The starting design is a 66-residue minibinder built from a helix and three strands. Its target is a polymer-forming cytoskeletal protein from an Acidobacteriota bacterium, and at the outset the binder has no well-defined position on it. Every structure and outcome described here is a computer prediction, untested by experiment.

Target sequence: MAVPHRDATVLSPGTALSGRVSGQDLDVLGAFDGELELSGRLRLATGSKVKARVRAALVEIDGDFEGEVRAGTLRVAESAHARGLFFADRITVVEGARLEGGVNPLPPTVDSGSQSSSSGLGVDAVIPAEPGPEPVPLP

Starting binder sequence: SYYMIKAQAAAIVERIRRNINGKPKMKVSLRRVTLKSGRVVYDLEIKLTHKGNDFDLFFRLEPPPQ

The two are predicted to dock like this:
């Protein structure tokens, strides 16, 4: 008895598409601009150039990315140049990866009540995604 | 023009077909849409099946200025 499974559909390096794609598992080796909504895995291969709003279960970034990601798991590989807003429950950034912008947990889908207190207090951290290179000496 | 939009849609379909590993099954539709602004656009939708994966690909095509 064979176990059913899915191979990823691959958009080869000659691809240059702009639009909206939804589906299961996709590897992008070329260029894409728009929206990607996947129920499974998105892989942006080395050499890809993607500017998109992404929602998937698993996102692996090996190429150039700019935009927004919402995923259960996000992996940013050494070869990646990623910029934008990244929301994931689990984030792995490999040493050497270039990641710029905001990195946050996914927001909860269930609100257990009105939380109107201190909605703006979480923005007091205006520090860039990486700390400053020169700390101030202790007084 | 509509003829340019049809050519653009056909080019997208062929690019997808040639750049997907293996031979996908594709259902293609092209619909004319008038936006709230009065601007006319064309929505290309491709329902694609490949290796047990189902995709819905959506491309909004705009005619060139008149």
């Amino acid at each position: 008895m064979a176990v059913p499974h899915r191979d990823a559909t691959v958009l080869s390096p000659g691809t240059a598409l702009s639009g909206r794609v939804s589906g299961q598992d996709l590897d992008v080796l070329g260029a894409f601009d728009g929206e990607l909504e996947l129920s499974g895995r998105l892989r942006l291969a080395t050499g890809s150039k993607v500017k998109a709003r992404v929602r998937a279960a698993l996102v692996e970034i090996d190429g150039d990315f700019e935009g927004e990601v919402r995923a259960g798991t996000l992996r940013v590989a050494e070869s990646a140049h990623a910029r934008g807003l990244f929301f994931a429950d689990r984030i792995t950034v490999v040493e050497g990866a270039r990641l710029e912008g905001g990195v946050n947990p996914l927001p909860p889908t269930v609100d257990s009540g009105s939380q109107s207190s201190s909605s703006g207090l979480g923005v007091d951290a205006v520090i860039p995604a990486e700390p400053g290179p020169e700390p101030v000496p202790l007084p | 023009s509509y003829y340019m939009i049809k050519a653009q849609a056909a080019a997208i379909v062929e690019r997808i077909r040639r750049n997907i590993n293996g031979k996908p099954k594709m259902k293609v539709s092209l619909r004319r849409v008038t936006l709230k602004s009065g601007r006319v656009v064309y929505d290309l939708e491709i329902k694609l099946t490949h290796k047990g994966n189902d995709f819905d690909l959506f491309f909004r095509l705009e005619p060139p200025p008149q």

In trial 1, Y3K/H50A/F58N is predicted to have essentially no effect on binding. The replacements remove rings from the binder's helix, second strand and third strand. Neither version docks reliably, so the result says little about these positions, and the starting design is retained.

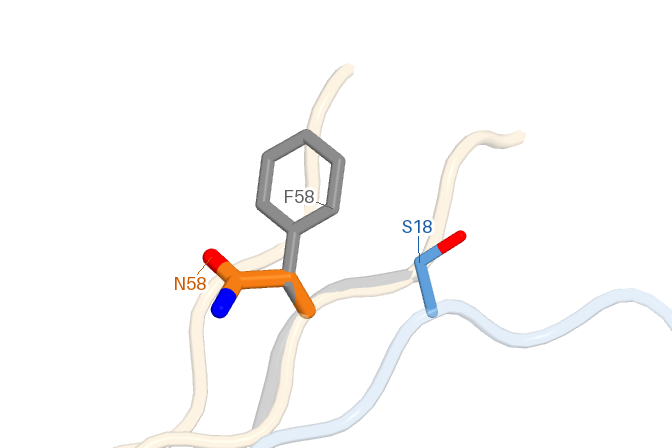
F58N near target S18, with the old side chain in gray, the new one in orange and the target in blue. Here and below, any dashes link polar atoms that lie close in one sampled model; the description keeps to bonds found in a majority of the models.

As a variant of the starting design, D54Q/F55L/D56K in trial 2 is expected to be about equally effective. It removes two negative charges from the third strand, adds a positive one and shrinks the hydrophobic residue between them. The binder still finds no definite site, and the variant is set aside.

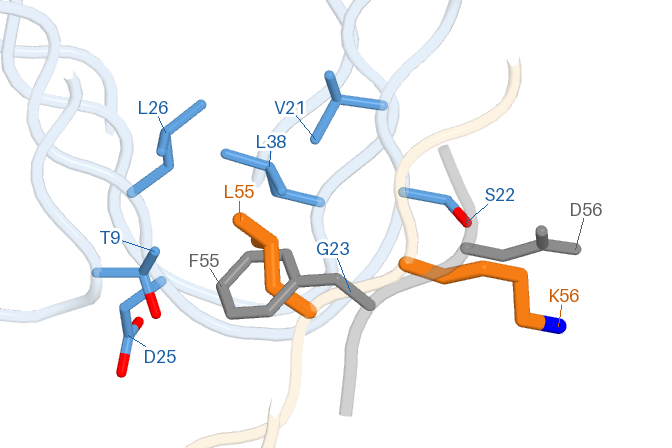
F55L and D56K with target T9, V21, S22, D25 and L26.

If N19H/K51R is made, as in trial 3, the binder is predicted to perform about as before. A ring replaces an amide in the helix, and a loop keeps its positive charge. The placement remains uncertain, and neither replacement is kept.

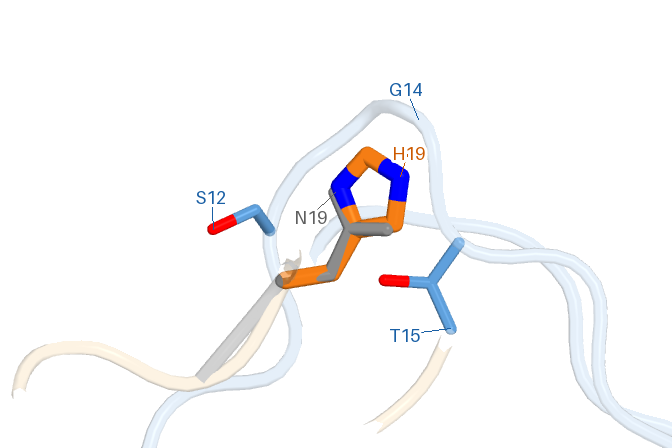
N19H beside target S12, G14 and T15.

Given F55W/D56A in trial 4, predicted binding drops. The third strand gains a larger ring and loses a charge, but there are no dependable contacts to explain the decline. The starting design stands.

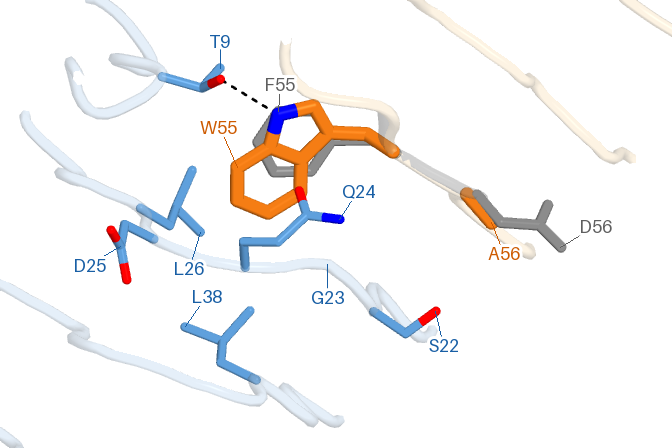
F55W and D56A with target T9, S22, Q24, D25 and L26.

The computed effect of N19G/K23P on affinity, in trial 5, is strongly beneficial. The binder now takes up a definite position, in which its G19, at the end of the helix, hydrogen-bonds through the backbone to target S12, including a bond to that residue's own backbone. Glycine has no side chain and may allow the two chains to approach closely. P23 makes no lasting contact, though proline could stiffen its loop, so the credit cannot be divided. Both replacements are carried forward.

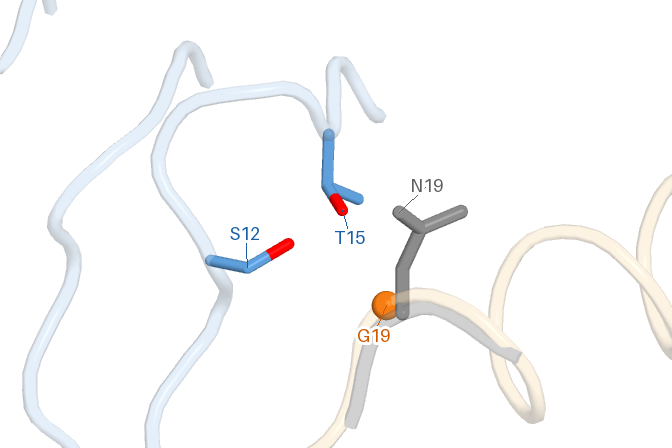
N19G beside target S12 and T15.

In trial 6, G19H/L57K is predicted to weaken binding greatly. In the best design so far, binder G19 bonds to target S12 and binder L57, on the third strand, rests against target V21. The variant no longer docks reliably. Histidine may crowd the backbone contact, and lysine puts a charge where a hydrophobic side chain lay. Either could be responsible, and both are discarded.

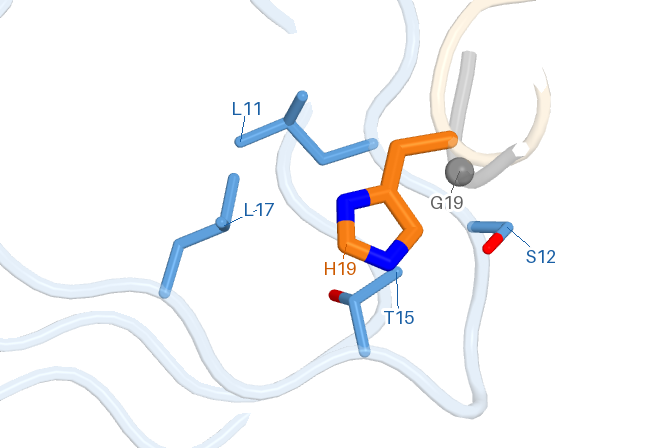
G19H with target L11, S12, T15 and L17.

The L30V/R31W variant of trial 7 is modelled as about as effective a binder as the best design so far. Both positions lie on the first strand and have no persistent contact with the target before or after, which may explain the tolerance. Binder F59 picks up a contact with target L17 without a clear benefit, and the variant is not adopted.

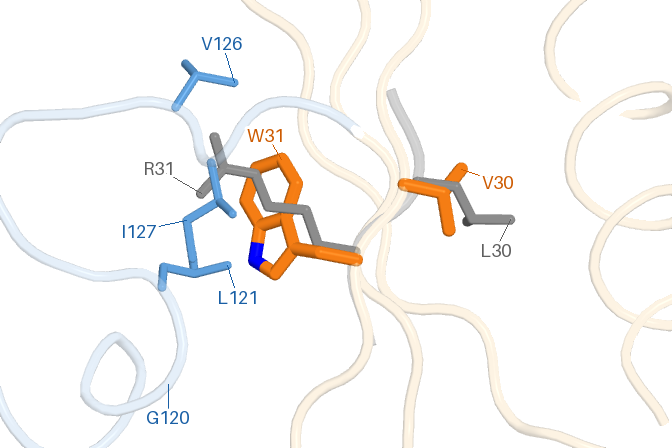
L30V and R31W with target G120, L121, V126 and I127.

With R31N/F55Y/L57I, in trial 8, the binder is expected to bind much worse. R31 lies outside the interface, but binder F55 had packed against target T9, G23, D25 and L26, and binder L57 against target V21. The defined placement is lost. Tyrosine adds a hydroxyl that needs a partner, and isoleucine branches closer to the backbone than leucine, so either might disturb this packing. None of the three is kept.

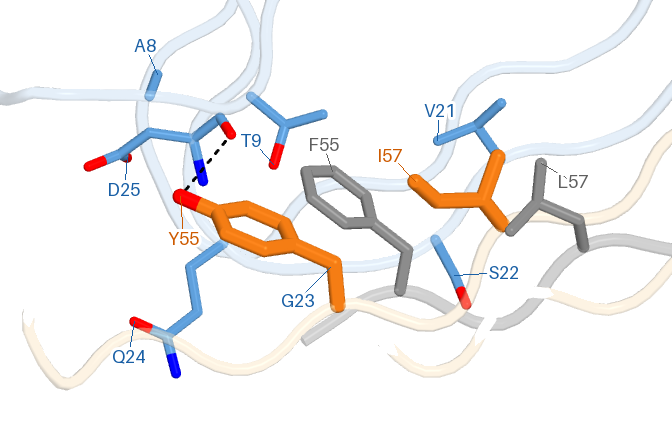
F55Y and L57I with target T9, V21, G23 and D25.

Predicted binding falls sharply in trial 9, given I16M/N53R. Binder I16 had packed from the helix against target L17, and binder N53 had hydrogen-bonded from the third strand to target T9. The variant has no settled position. Methionine is more flexible than isoleucine, and arginine may be too long to reproduce the asparagine's bond. The pair is dropped.

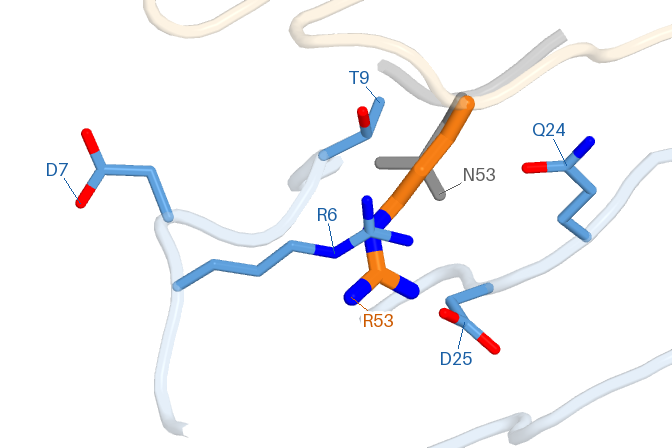
N53R with target R6, D7, T9, Q24 and D25.

In trial 10, the expected effect of V28S/L57V on affinity is strongly detrimental, and reliable docking again disappears. Valine may be too short to reach target V21 as binder L57 did. V28, on the first strand, had no regular target contact, but a polar serine there could loosen the binder's own fold. The best design so far is unchanged.

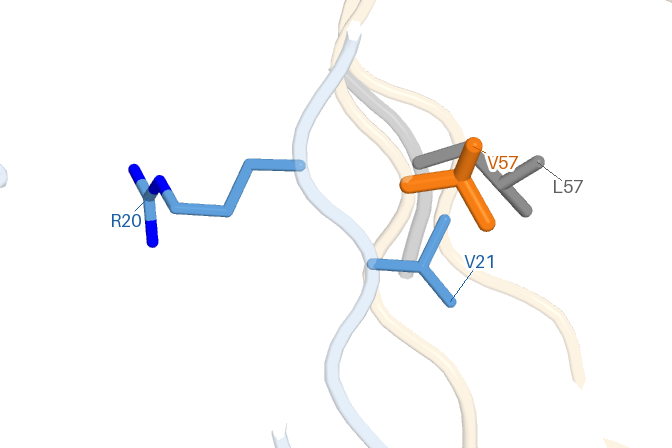
L57V beside target R20 and V21.

V33R/F59L, in trial 11, is predicted to weaken binding. Position 33, on the first strand, stays clear of the interface. Binder F59, on the third, had covered target S18 and G19, whereas the leucine lies against target L17. The binder shifts, its R15 moves from target L17 to T15, and its G19 loses the bonds to target S12. A flat ring may suit this surface better, though the arginine could also contribute. Neither replacement is retained.

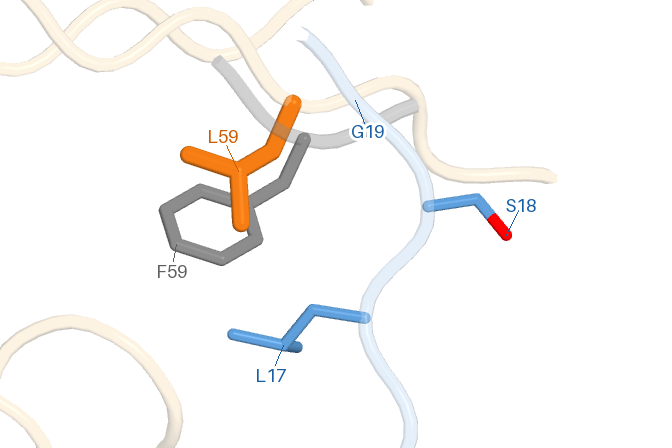
F59L with target L17, S18 and G19.

Compared with the best design so far, R15A/N21K/R31S in trial 12 is a weaker binder in the prediction. In the helix, R15 had packed against target L17, while alanine only grazes target P13. The loop residue N21 had bonded to the backbone of target A8 and V10, while lysine merely brushes target D7. Position 31 remains out of contact. The binder moves, also losing one bond from its G19 to target S12 and the packing of its K51 on target D7. Loss of the asparagine's bonds is a plausible cause, and the variant is rejected.

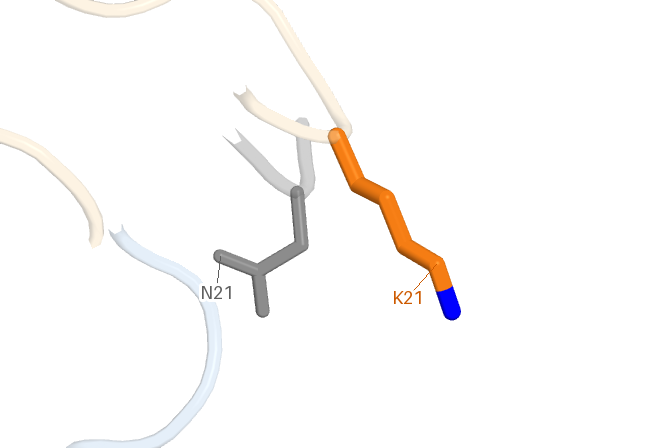
N21K, with no target residue near enough to be drawn.

If I20L/P63E is made, in trial 13, the binder is predicted to bind better. Both positions are in loops. I20 had packed against target T9, whereas leucine only lightly touches target T9 and V10, and position 63 has no sustained contact in either form. The contacts do not explain the gain. This variant becomes the best design so far.

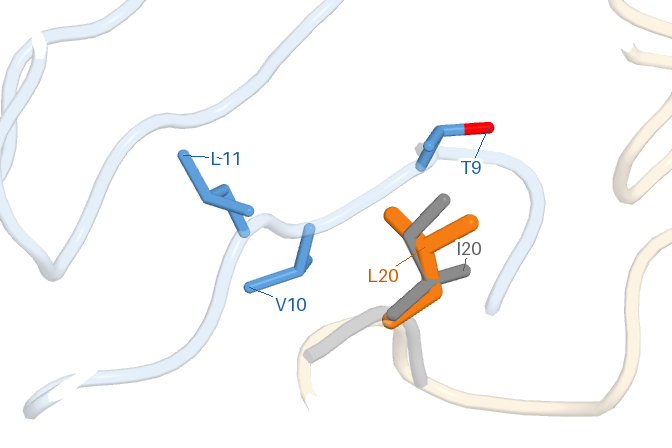
I20L with target T9, V10 and L11.

Modelled binding rises in trial 14, given Y3P/I12R/E45R. P3 in the helix and R45 in the second strand stay out of contact, like their predecessors, and R12 in the helix just reaches target A16. The binder nevertheless shifts. Its N53 gains bonds to the backbone of target Q24 and D25, and its N21 gains packing against target T9 while losing a backbone-to-backbone bond with target V10. Binder R15 leaves target L17, and binder F55 leaves target G23. The benefit appears to be indirect, and all three replacements are carried forward.

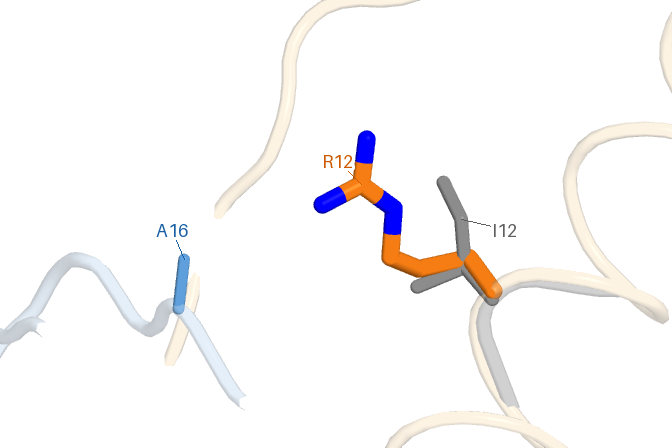
I12R beside target A16.

For N21G/D54K, in trial 15, the computed effect on affinity is very unfavorable. Binder N21 had bonded to the backbone of target A8 and V10 and packed against target T9 and V10, and glycine keeps none of this. On the third strand, K54 preserves the backbone bond that D54 made with target S22. The salt bridge between binder K51 and target D7 also disappears. The contacts point toward the missing asparagine, although the charge reversal may matter too. Both replacements are discarded.

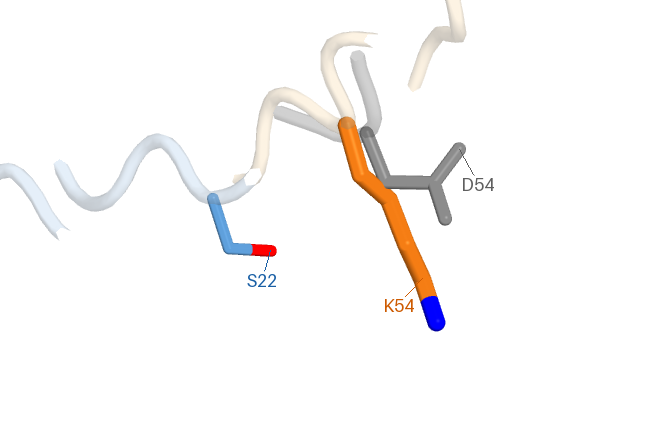
D54K beside target S22.

In trial 16, N53S/F58Y is expected to weaken binding. Binder N53 had bonded to target T9 and to the backbone of target Q24 and D25, but the shorter serine reaches only Q24. Y58 keeps the backbone bond that F58 made with target S18, while binder F55 loses contact with target L11. An amide seems better able to link the two target segments, and the variant is not kept.

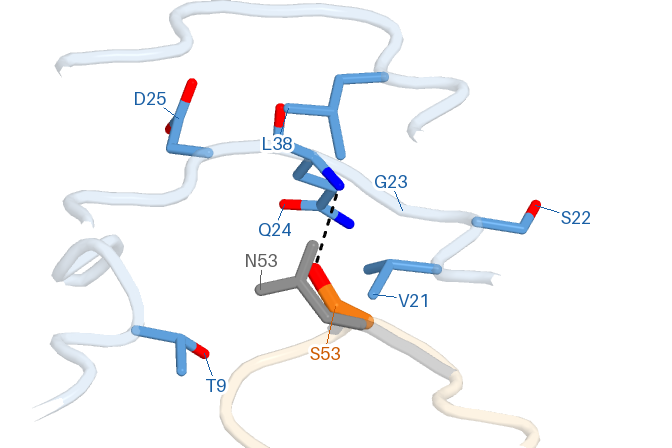
N53S with target T9, Q24 and D25.

The L20I/H50A variant of trial 17 is predicted to be a far weaker binder. Isoleucine packs against target L11, which leucine had only skimmed, and binder N21 regains its backbone bond with target V10. Alanine keeps the backbone bond from position 50 to target T9 but loses the histidine's side-chain bond and packing there. That loss may dominate, although the pair also reverses one of the replacements from trial 13. The best design so far stands.

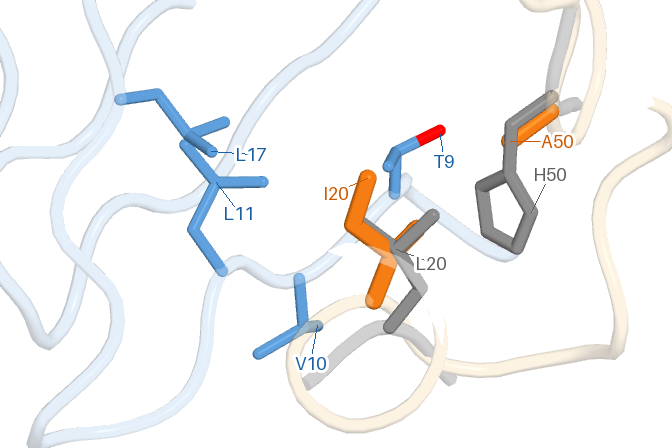
L20I and H50A with target T9, V10, L11 and L17.

With N21Y/D56T, in trial 18, the binder is expected to bind far worse. Tyrosine packs against target V10 and S12 but lacks the asparagine's bonds to the target backbone. The binder slides, so that position 56 on the third strand pairs with target S22 instead of R20. Binder K51 loses its salt bridge to target D7, and binder N53 its bonds to target Q24 and D25. New contacts from binder R12, R15 and N53 apparently do not compensate, and the pair is dropped.

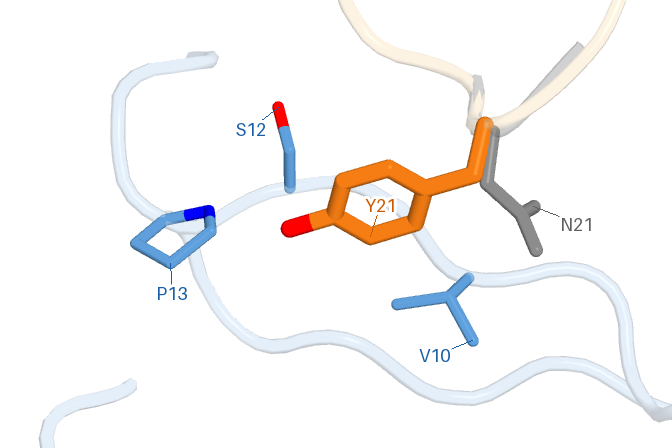
N21Y with target V10, S12 and P13.

Given I16M/F55Y/L57D, in trial 19, predicted binding drops steeply. M16 still meets target L17, but Y55 leaves target T9 and L11 and bonds to the backbone of target S18. D57 lies against target G19, giving up the leucine's contact with target L17. Binder F59 also loses target L17, and binder F58 its backbone bond to target S18. Added polarity probably disrupts the hydrophobic face of the third strand, and the variant is rejected.

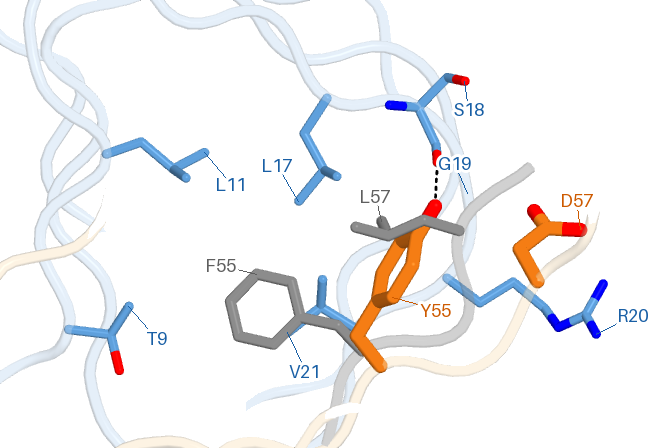
F55Y and L57D with target T9, L11, L17, S18, G19 and V21.

The best design overall is that of trial 14, which carries Y3P/I12R/N19G/I20L/K23P/E45R/P63E. It has a confidently modelled interface and is predicted to bind far better than the starting design.

Final binder sequence: SYPMIKAQAAARVERIRRGLNGPPKMKVSLRRVTLKSGRVVYDLRIKLTHKGNDFDLFFRLEEPPQ

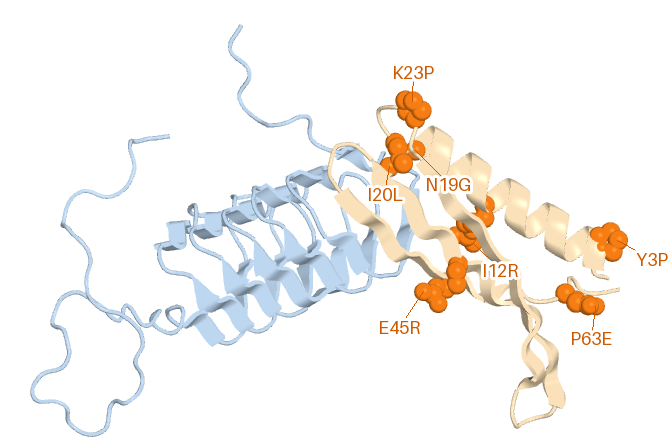
The final complex, with the target in pale blue, the binder in pale orange and the replaced side chains as orange spheres.

For this target, the predictions favor a binder that extends its sheet, with the backbone of binder D54, D56 and F58 paired to target S22, R20 and S18. The intervening side chains should be hydrophobic: phenylalanine at 55 against target T9, L11, L17 and V21, and leucine at 57 and phenylalanine at 59 against target L17, joined by I16 from the helix. Around this core, the favored binder residues are glycine at 19 beside target S12, asparagine at 21 for the backbone of target A8 and V10, histidine at 50 for target T9, and asparagine at 53 for target T9, Q24 and D25, while K51 pairs with target D7. Since every trial combines replacements, these individual preferences are inferences. The predictions argue against charged or beta-branched residues at 57, tyrosine at 55, bulk at 19, and replacements that remove the side-chain hydrogen bonds at 21, 50 or 53.